# Interface edits in a minibinder directed at a Bacillota protein

The target is the putative Se/S carrier protein-like domain-containing protein from Bacillota.

Target sequence: MPSQYYFVFASKSQAIYMESQFRKNGLNLELKPTPSKLGKSCSYSLVSHGEVADIKRIRDQILSSKMSLKGVFQAVKTGQHTNFKKVF

Starting minibinder sequence: EQEEEEEEEEEEELLELLKKGGGPQAQEEAEDLIQLLKIITNSEDAEEIFERILKIFQDDGGPPEIIKKLKKIFRKRIA

The predicted pose of the binder on its target:
Amino acid sequence: MPSQYYFVFASKSQAIYMESQFRKNGLNLELKPTPSKLGKSCSYSLVSHGEVADIKRIRDQILSSKMSLKGVFQAVKTGQHTNFKKVF
Amino acid sequence: EQEEEEEEEEEEELLELLKKGGGPQAQEEAEDLIQLLKIITNSEDAEEIFERILKIFQDDGGPPEIIKKLKKIFRKRIA
Repeated sequence: MPSQYYFVFASKSQAIYMESQFRKNGLNLELKPTPSKLGKSCSYSLVSHGEVADIKRIRDQILSSKMSLKGVFQAVKTGQHTNFKKVF
Repeated sequence: EQEEEEEEEEEEELLELLKKGGGPQAQEEAEDLIQLLKIITNSEDAEEIFERILKIFQDDGGPPEIIKKLKKIFRKRIA
């Protein structure tokens, strides 16, 4: 199964904008409130499943759009807990 | 002559409202939104994107005065 990745934005507005832009290009990412484990709860994240190469491409597109990306995190499930590993 | 100054005043008024109601994180969010509005005015989907952003602000408890100010700034940008 492809891994689940969270693209954590500095602001809600930027996450919403990028979600709309990716949808126009045929890439459907899920917009979710940023999990509290990844920082303060005032932001939103885009969530995708995929290969690392695909995730890197998405990250590069976000940065090229002059958005403030705090990081890209891989969701790692250990039993009943979900932890996050920063990958970019 | 007046268009550029009015836009700056509207943005400053919004920042002041957010400082009163939201604190440092709300101010950072407002500054990011203002910058984003300048970017999205070149998009045919600008109005749809803006409406989605407003919905998130309302769900987070944004005051009606802030919502009105945001709409005013947006309409000036797309005019």

All structures and outcomes described here are computed predictions, and none has been measured.

## Helices 2 and 3 and their surroundings

The first mutant changes binder lysine 71 to arginine, at a helix 4 position with no lasting target contact. Given this edit, the mutant is expected to bind about as well as the starting design, which remains the reference, meaning the best design so far. Arg71 also forms no stable contact, consistent with a conservative exchange outside the interface.

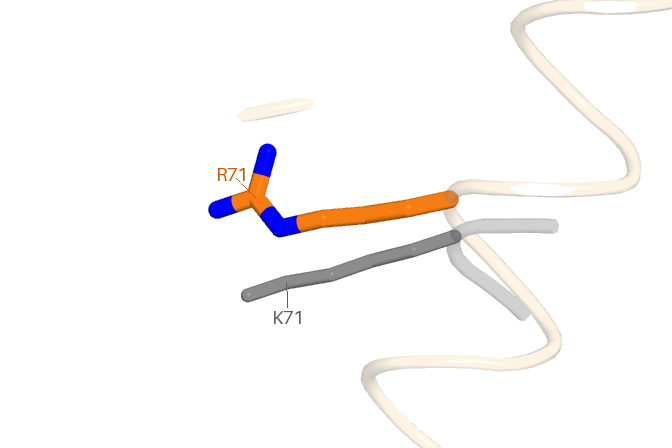
Lysine 71 to arginine, with the old side chain in gray and the new in orange; target residues, blue in close-ups, are too distant to appear. Each close-up shows one of several predicted models, with close polar atoms joined by dashes; only those that persist from model to model count as bonds in the text.

The second mutant combines aspartate 45 to tryptophan with isoleucine 56 to methionine. In the binder, loop residue Asp45 forms a salt bridge with target Lys24, while Ile56 of helix 3 rests against target Ile16 and Tyr44. The mutant probably binds about as strongly as the reference and is not retained. Trp45 lies against target Gln21 and Lys24, and Met56 against target Lys12 and Ile16, so new packing may offset the lost salt bridge.

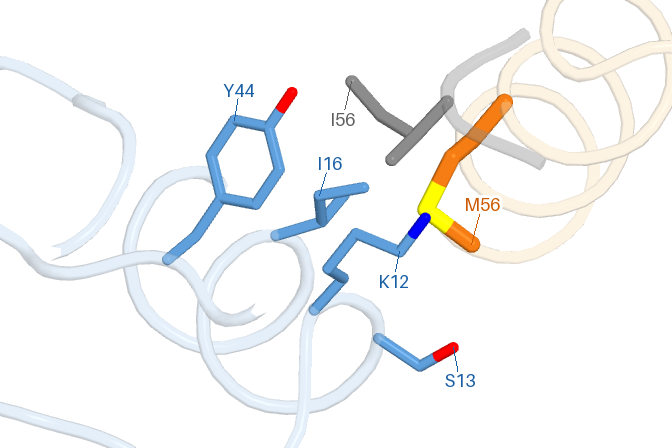
Isoleucine 56 to methionine, with target Lys12, Ser13, Ile16 and Tyr44.

The third mutant changes glutamine 25 to alanine in binder helix 2, where the glutamine only grazes target Lys40. Predicted binding stays about where it was, and the reference stands. The mutant cannot be placed reliably on the target, but the outcome suggests that this glancing contact contributes little.

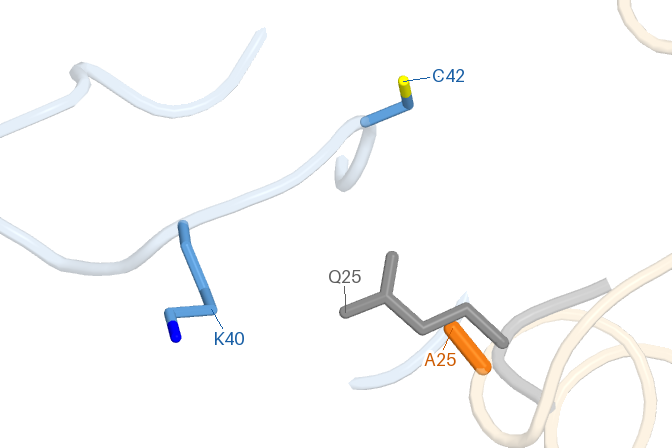
Glutamine 25 to alanine, with target Lys40 and Cys42.

The fourth mutant changes isoleucine 49 to methionine and arginine 52 to asparagine, both in binder helix 3. Ile49 contacts target Tyr17 and Ser20. Arg52 lies across target Ile16, forms a salt bridge with target Glu19 and hydrogen bonds to target Ser20, though it sits near the like charge of target Arg23. This binder is expected to bind less avidly than the reference. Its contacts are uncertain; asparagine lacks arginine's reach and charge, which may explain the decline, but the methionine could also contribute.

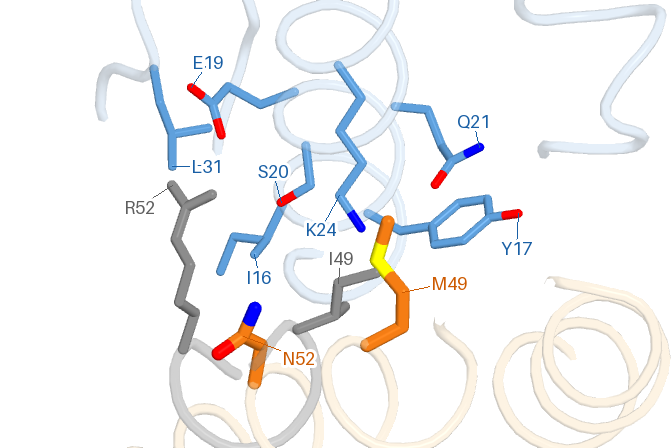
Isoleucine 49 to methionine and arginine 52 to asparagine, with target residues including Ile16, Tyr17, Glu19 and Ser20.

The fifth mutant pairs glutamine 25 to valine with isoleucine 40 to methionine in binder helix 2. Gln25 brushes target Lys40, and Ile40 leans on target Tyr17. In the prediction, this form performs on a par with the reference, which is kept. Val25 has no persistent partner, while Met40 still meets target Tyr17, suggesting that either hydrophobic side chain can cover the ring.

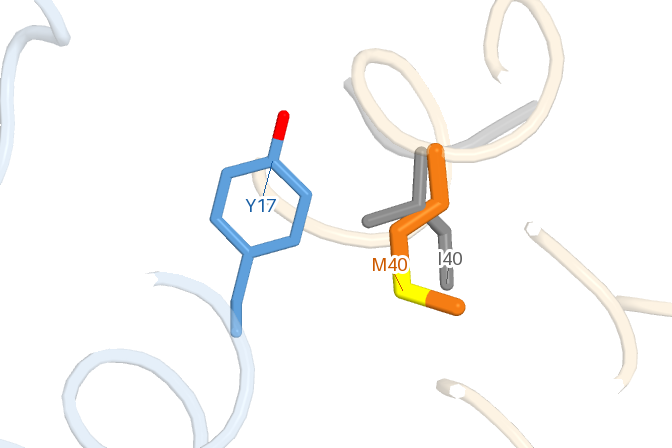
Isoleucine 40 to methionine, with target Tyr17.

The sixth mutant changes leucine 36 to methionine and aspartate 60 to alanine. Binder Leu36, in helix 2, touches target Ser13 and Tyr17, and Asp60, in helix 3, forms a salt bridge with target Lys12. Given these edits, the mutant is expected to roughly equal the reference, and neither is carried forward. No dependable bound structure emerges, but alanine cannot form the salt bridge, so that pairing may be dispensable here.

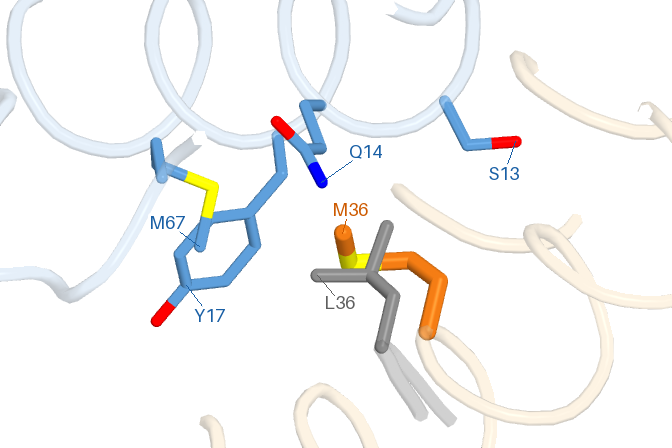
Leucine 36 to methionine, with target Ser13, Gln14, Tyr17 and Met67.

The seventh mutant combines leucine 33 to tyrosine with arginine 52 to threonine. Binder Leu33, in helix 2, scarcely reaches target Ser13, whereas Arg52 engages target Ile16, Glu19 and Ser20. The mutant is predicted to bind less strongly than the reference, and its placement is unresolved. Threonine's inability to form a salt bridge with target Glu19 is a plausible cause, as is crowding by the larger tyrosine.

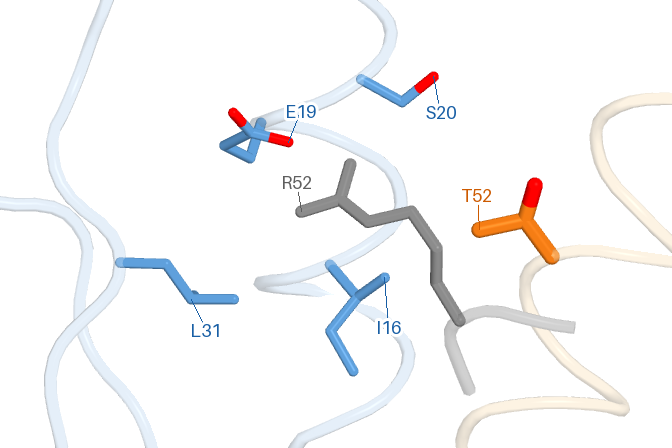
Arginine 52 to threonine, with target Ile16, Glu19, Ser20 and Leu31.

## Helix 2 and the adjoining loop

The eighth mutant changes isoleucine 40 to lysine and aspartate 45 to asparagine. Binder Ile40 covers target Tyr17, and Asp45 pairs with target Lys24. With these edits, computed binding gets worse than that of the reference, and no trustworthy contacts can be assigned. The tryptophan mutant gave up the same salt bridge without net cost, which points tentatively to the charged lysine replacing a hydrophobic contact.

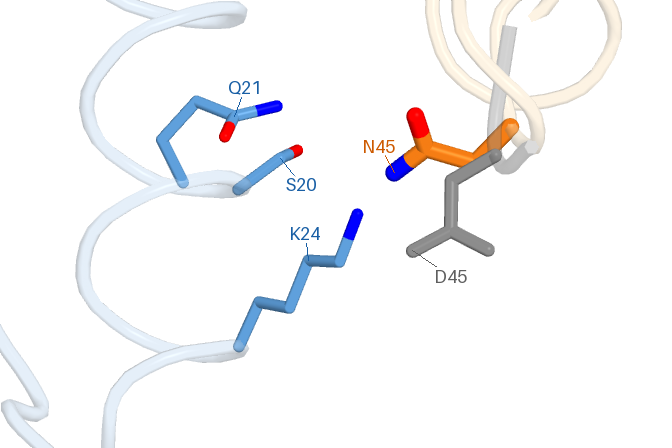
Aspartate 45 to asparagine, with target Ser20, Gln21 and Lys24.

The ninth mutant changes lysine 38 to proline in binder helix 2, where the lysine has no regular target partner. This binder is expected to bind more avidly and becomes the reference. Pro38 makes no sustained contact either, but binder Leu33 now settles against target Ser13, and binder Leu36 against target Gln14. Proline restricts the backbone and cannot donate a helical hydrogen bond, so it may reshape the helix and reposition its neighbors.

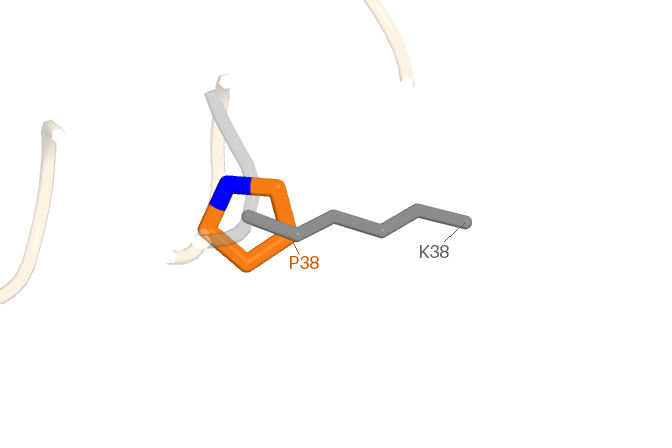
Lysine 38 to proline, with no target residue near enough to draw.

The tenth mutant adds glutamate 3 to asparagine and leucine 36 to asparagine. Binder Glu3, in helix 1, lies outside the interface, while Leu36 now touches target Ser13, Gln14 and Met67. This form performs better than the reference in the prediction, and both edits are carried forward.

Asn3 stays unengaged, whereas Asn36 hydrogen bonds to target Ser11 and Gln14 and rests on target Ser13. Binder Asp32 gains hydrogen bonds to target Ser11 and the Ser13 backbone, and binder Glu29 trades packing on target Lys12 for a salt bridge. The binder's Leu33 packing and Asp45 salt bridge are lost. An amide plausibly suits this polar patch better than leucine or methionine, although the two edits are not tested separately.

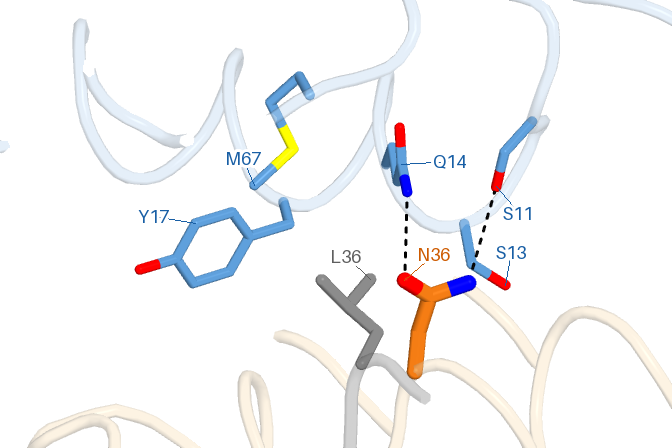
Leucine 36 to asparagine, with target Ser11, Ser13, Gln14, Tyr17 and Met67.

## The face opposite target Ile16 and Tyr17, and the periphery

The eleventh mutant changes isoleucine 39 to arginine and arginine 52 to tyrosine. In the current reference, binder Ile39 of helix 2 lies on target Tyr17, and Arg52 contacts target Ile16 and Glu19. Given these edits, the mutant is expected to fall far short of the reference in binding. Its bound arrangement is unclear, but putting charge into a hydrophobic contact while removing a salt bridge could undermine both helices' hold.

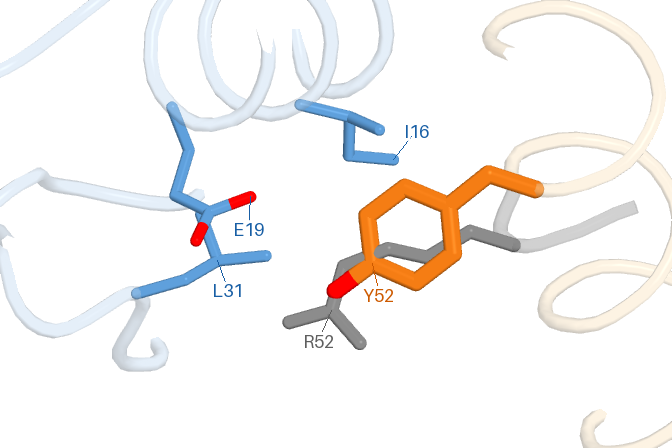
Arginine 52 to tyrosine, with target Ile16, Glu19 and Leu31.

The twelfth mutant changes isoleucine 49 to lysine and isoleucine 53 to phenylalanine in binder helix 3. Ile49 sits against target Tyr17 and Ser20, and Ile53 against target Ser13 and Ile16. The mutant is predicted to bind much less strongly than the reference and has no reliable orientation. Burial of a charge, a bulky ring in a close-fitting site, or both may be responsible.

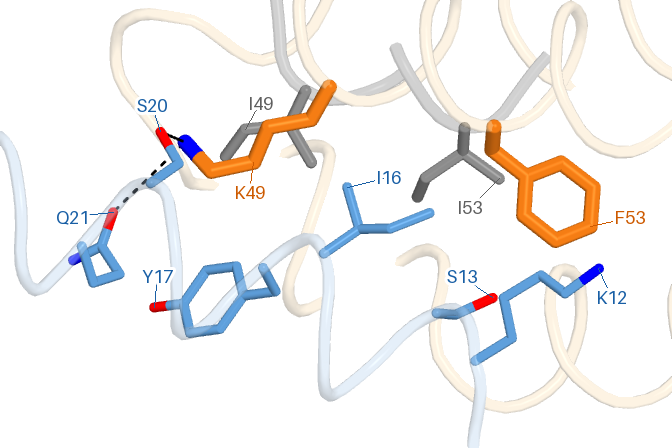
Isoleucine 49 to lysine and isoleucine 53 to phenylalanine, with target residues including Ser13, Ile16, Tyr17 and Ser20.

The thirteenth mutant changes lysine 69 to alanine in binder helix 4, where the lysine makes no consistent target contact. Modelled binding stays essentially where it was, and the reference is unchanged. Ala69 is likewise unengaged, so this charge appears to matter little.

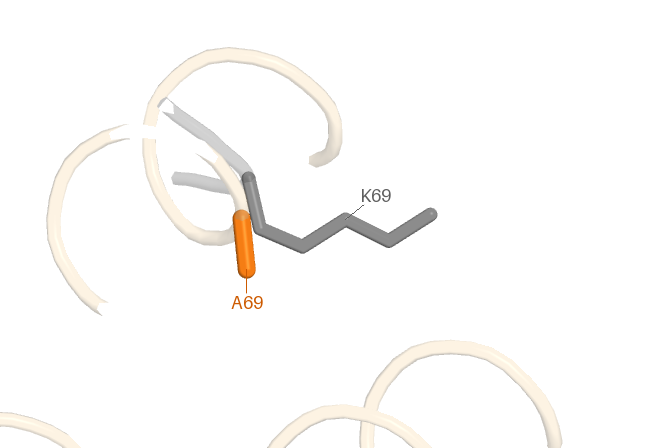
Lysine 69 to alanine, with no target residue within drawing range.

The fourteenth mutant combines aspartate 45 to glutamine with arginine 52 to tryptophan. Binder Asp45 now hydrogen bonds to target Ser20, and Arg52 spans target Ile16 and Glu19. This binder is expected to bind far less avidly than the reference, and its contacts cannot be read with confidence. Like the other replacements for Arg52, tryptophan offers target Glu19 no positive charge, although the loop edit may share the blame.

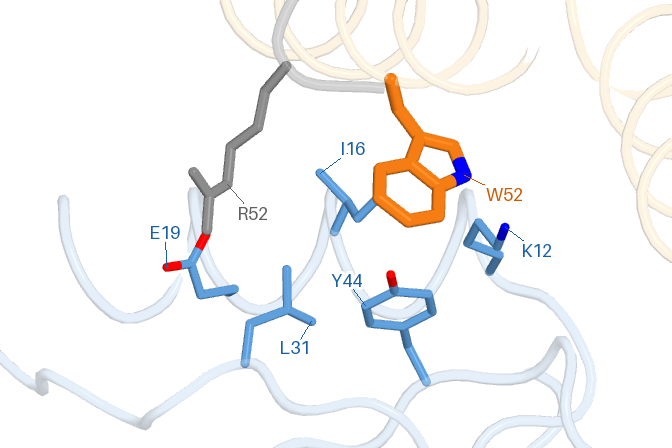
Arginine 52 to tryptophan, overlaid on the reference pose, with target Lys12, Ile16, Glu19, Leu31 and Tyr44.

## The edge around target Lys12

The fifteenth mutant changes glutamine 2 to proline and isoleucine 56 to serine. Binder Gln2, in helix 1, has no stable partner, while Ile56 touches target Lys12, Ile16 and Tyr44. This form is predicted to perform better against the target and becomes the reference. Pro2 stays out of the interface, and Ser56 hydrogen bonds to target Lys12. Binder Arg52 regains its hydrogen bond to target Ser20 as binder Asp45 loses its own. A small hydroxyl side chain may suit the lysine better than isoleucine or methionine does, but a contribution from Pro2 cannot be excluded.

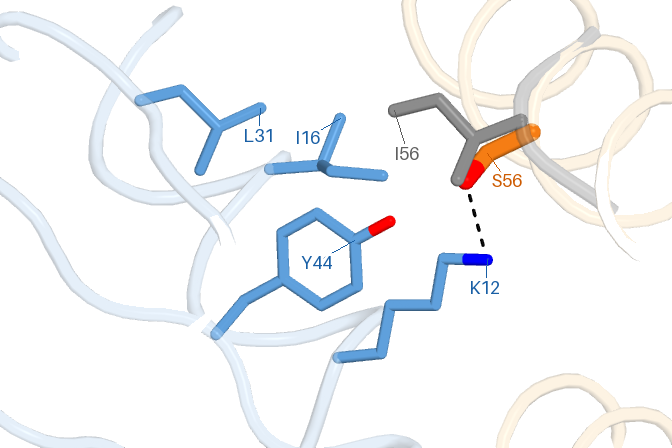
Isoleucine 56 to serine, with target Lys12, Ile16, Leu31 and Tyr44.

The sixteenth mutant changes glutamate 28 to phenylalanine and glutamate 29 to isoleucine in binder helix 2. Glu28 rests against target Cys42, and Glu29 forms a salt bridge with target Lys12. Given these edits, the mutant is expected to fall short of the reference in binding. Phe28 keeps the cysteine contact, but Ile29 finds no lasting partner, making the lost salt bridge a likely cause.

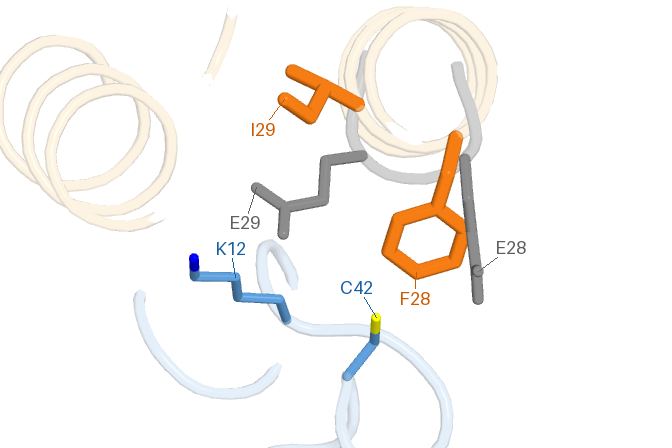
Glutamate 28 to phenylalanine and glutamate 29 to isoleucine, with target Lys12 and Cys42.

## The interface as a whole

The best design is the fifteenth mutant, whose accumulated edits give Pro2, Asn3, Asn36, Pro38 and Ser56. It is predicted to bind far better than the starting design, with moderate confidence in the modelled interface.

Final sequence: EPNEEEEEEEEEELLELLKKGGGPQAQEEAEDLIQNLPIITNSEDAEEIFERILKSFQDDGGPPEIIKKLKKIFRKRIA

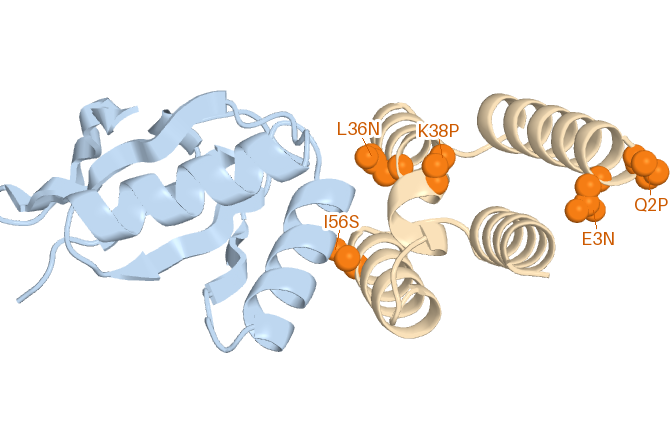
The final complex, with the target in pale blue, the binder in pale orange and side chains that differ from the start as orange spheres.

The predictions favor a hydrophobic center bordered by complementary polar groups. Aliphatic residues at binder positions 39, 49 and 53 cover target Tyr17 and Ile16, while the long, positive binder Arg52 crosses target Ile16 to reach Glu19 and Ser20. Binder Asp32 and Asn36 supply hydrogen bonds to the target's Ser11, Ser13 and Gln14 patch. Target Lys12 is met by acids at binder positions 29 and 60 and a small polar residue at 56. Binder Glu44 and Glu48 pair with target Lys24 and Arg23, respectively, though neither is tested. Proline at binder position 38 is the only edit favored in isolation, apparently acting through the backbone.

The predictions disfavor mutants that replace binder Arg52, put positive charge at 39, 40 or 49, introduce aromatic bulk at 33 or 53, or exchange the acids at 28 and 29 for hydrophobic residues. Each of these cautions rests on paired edits. The most consistent concerns Arg52, since every mutant lacking it is predicted to bind less well.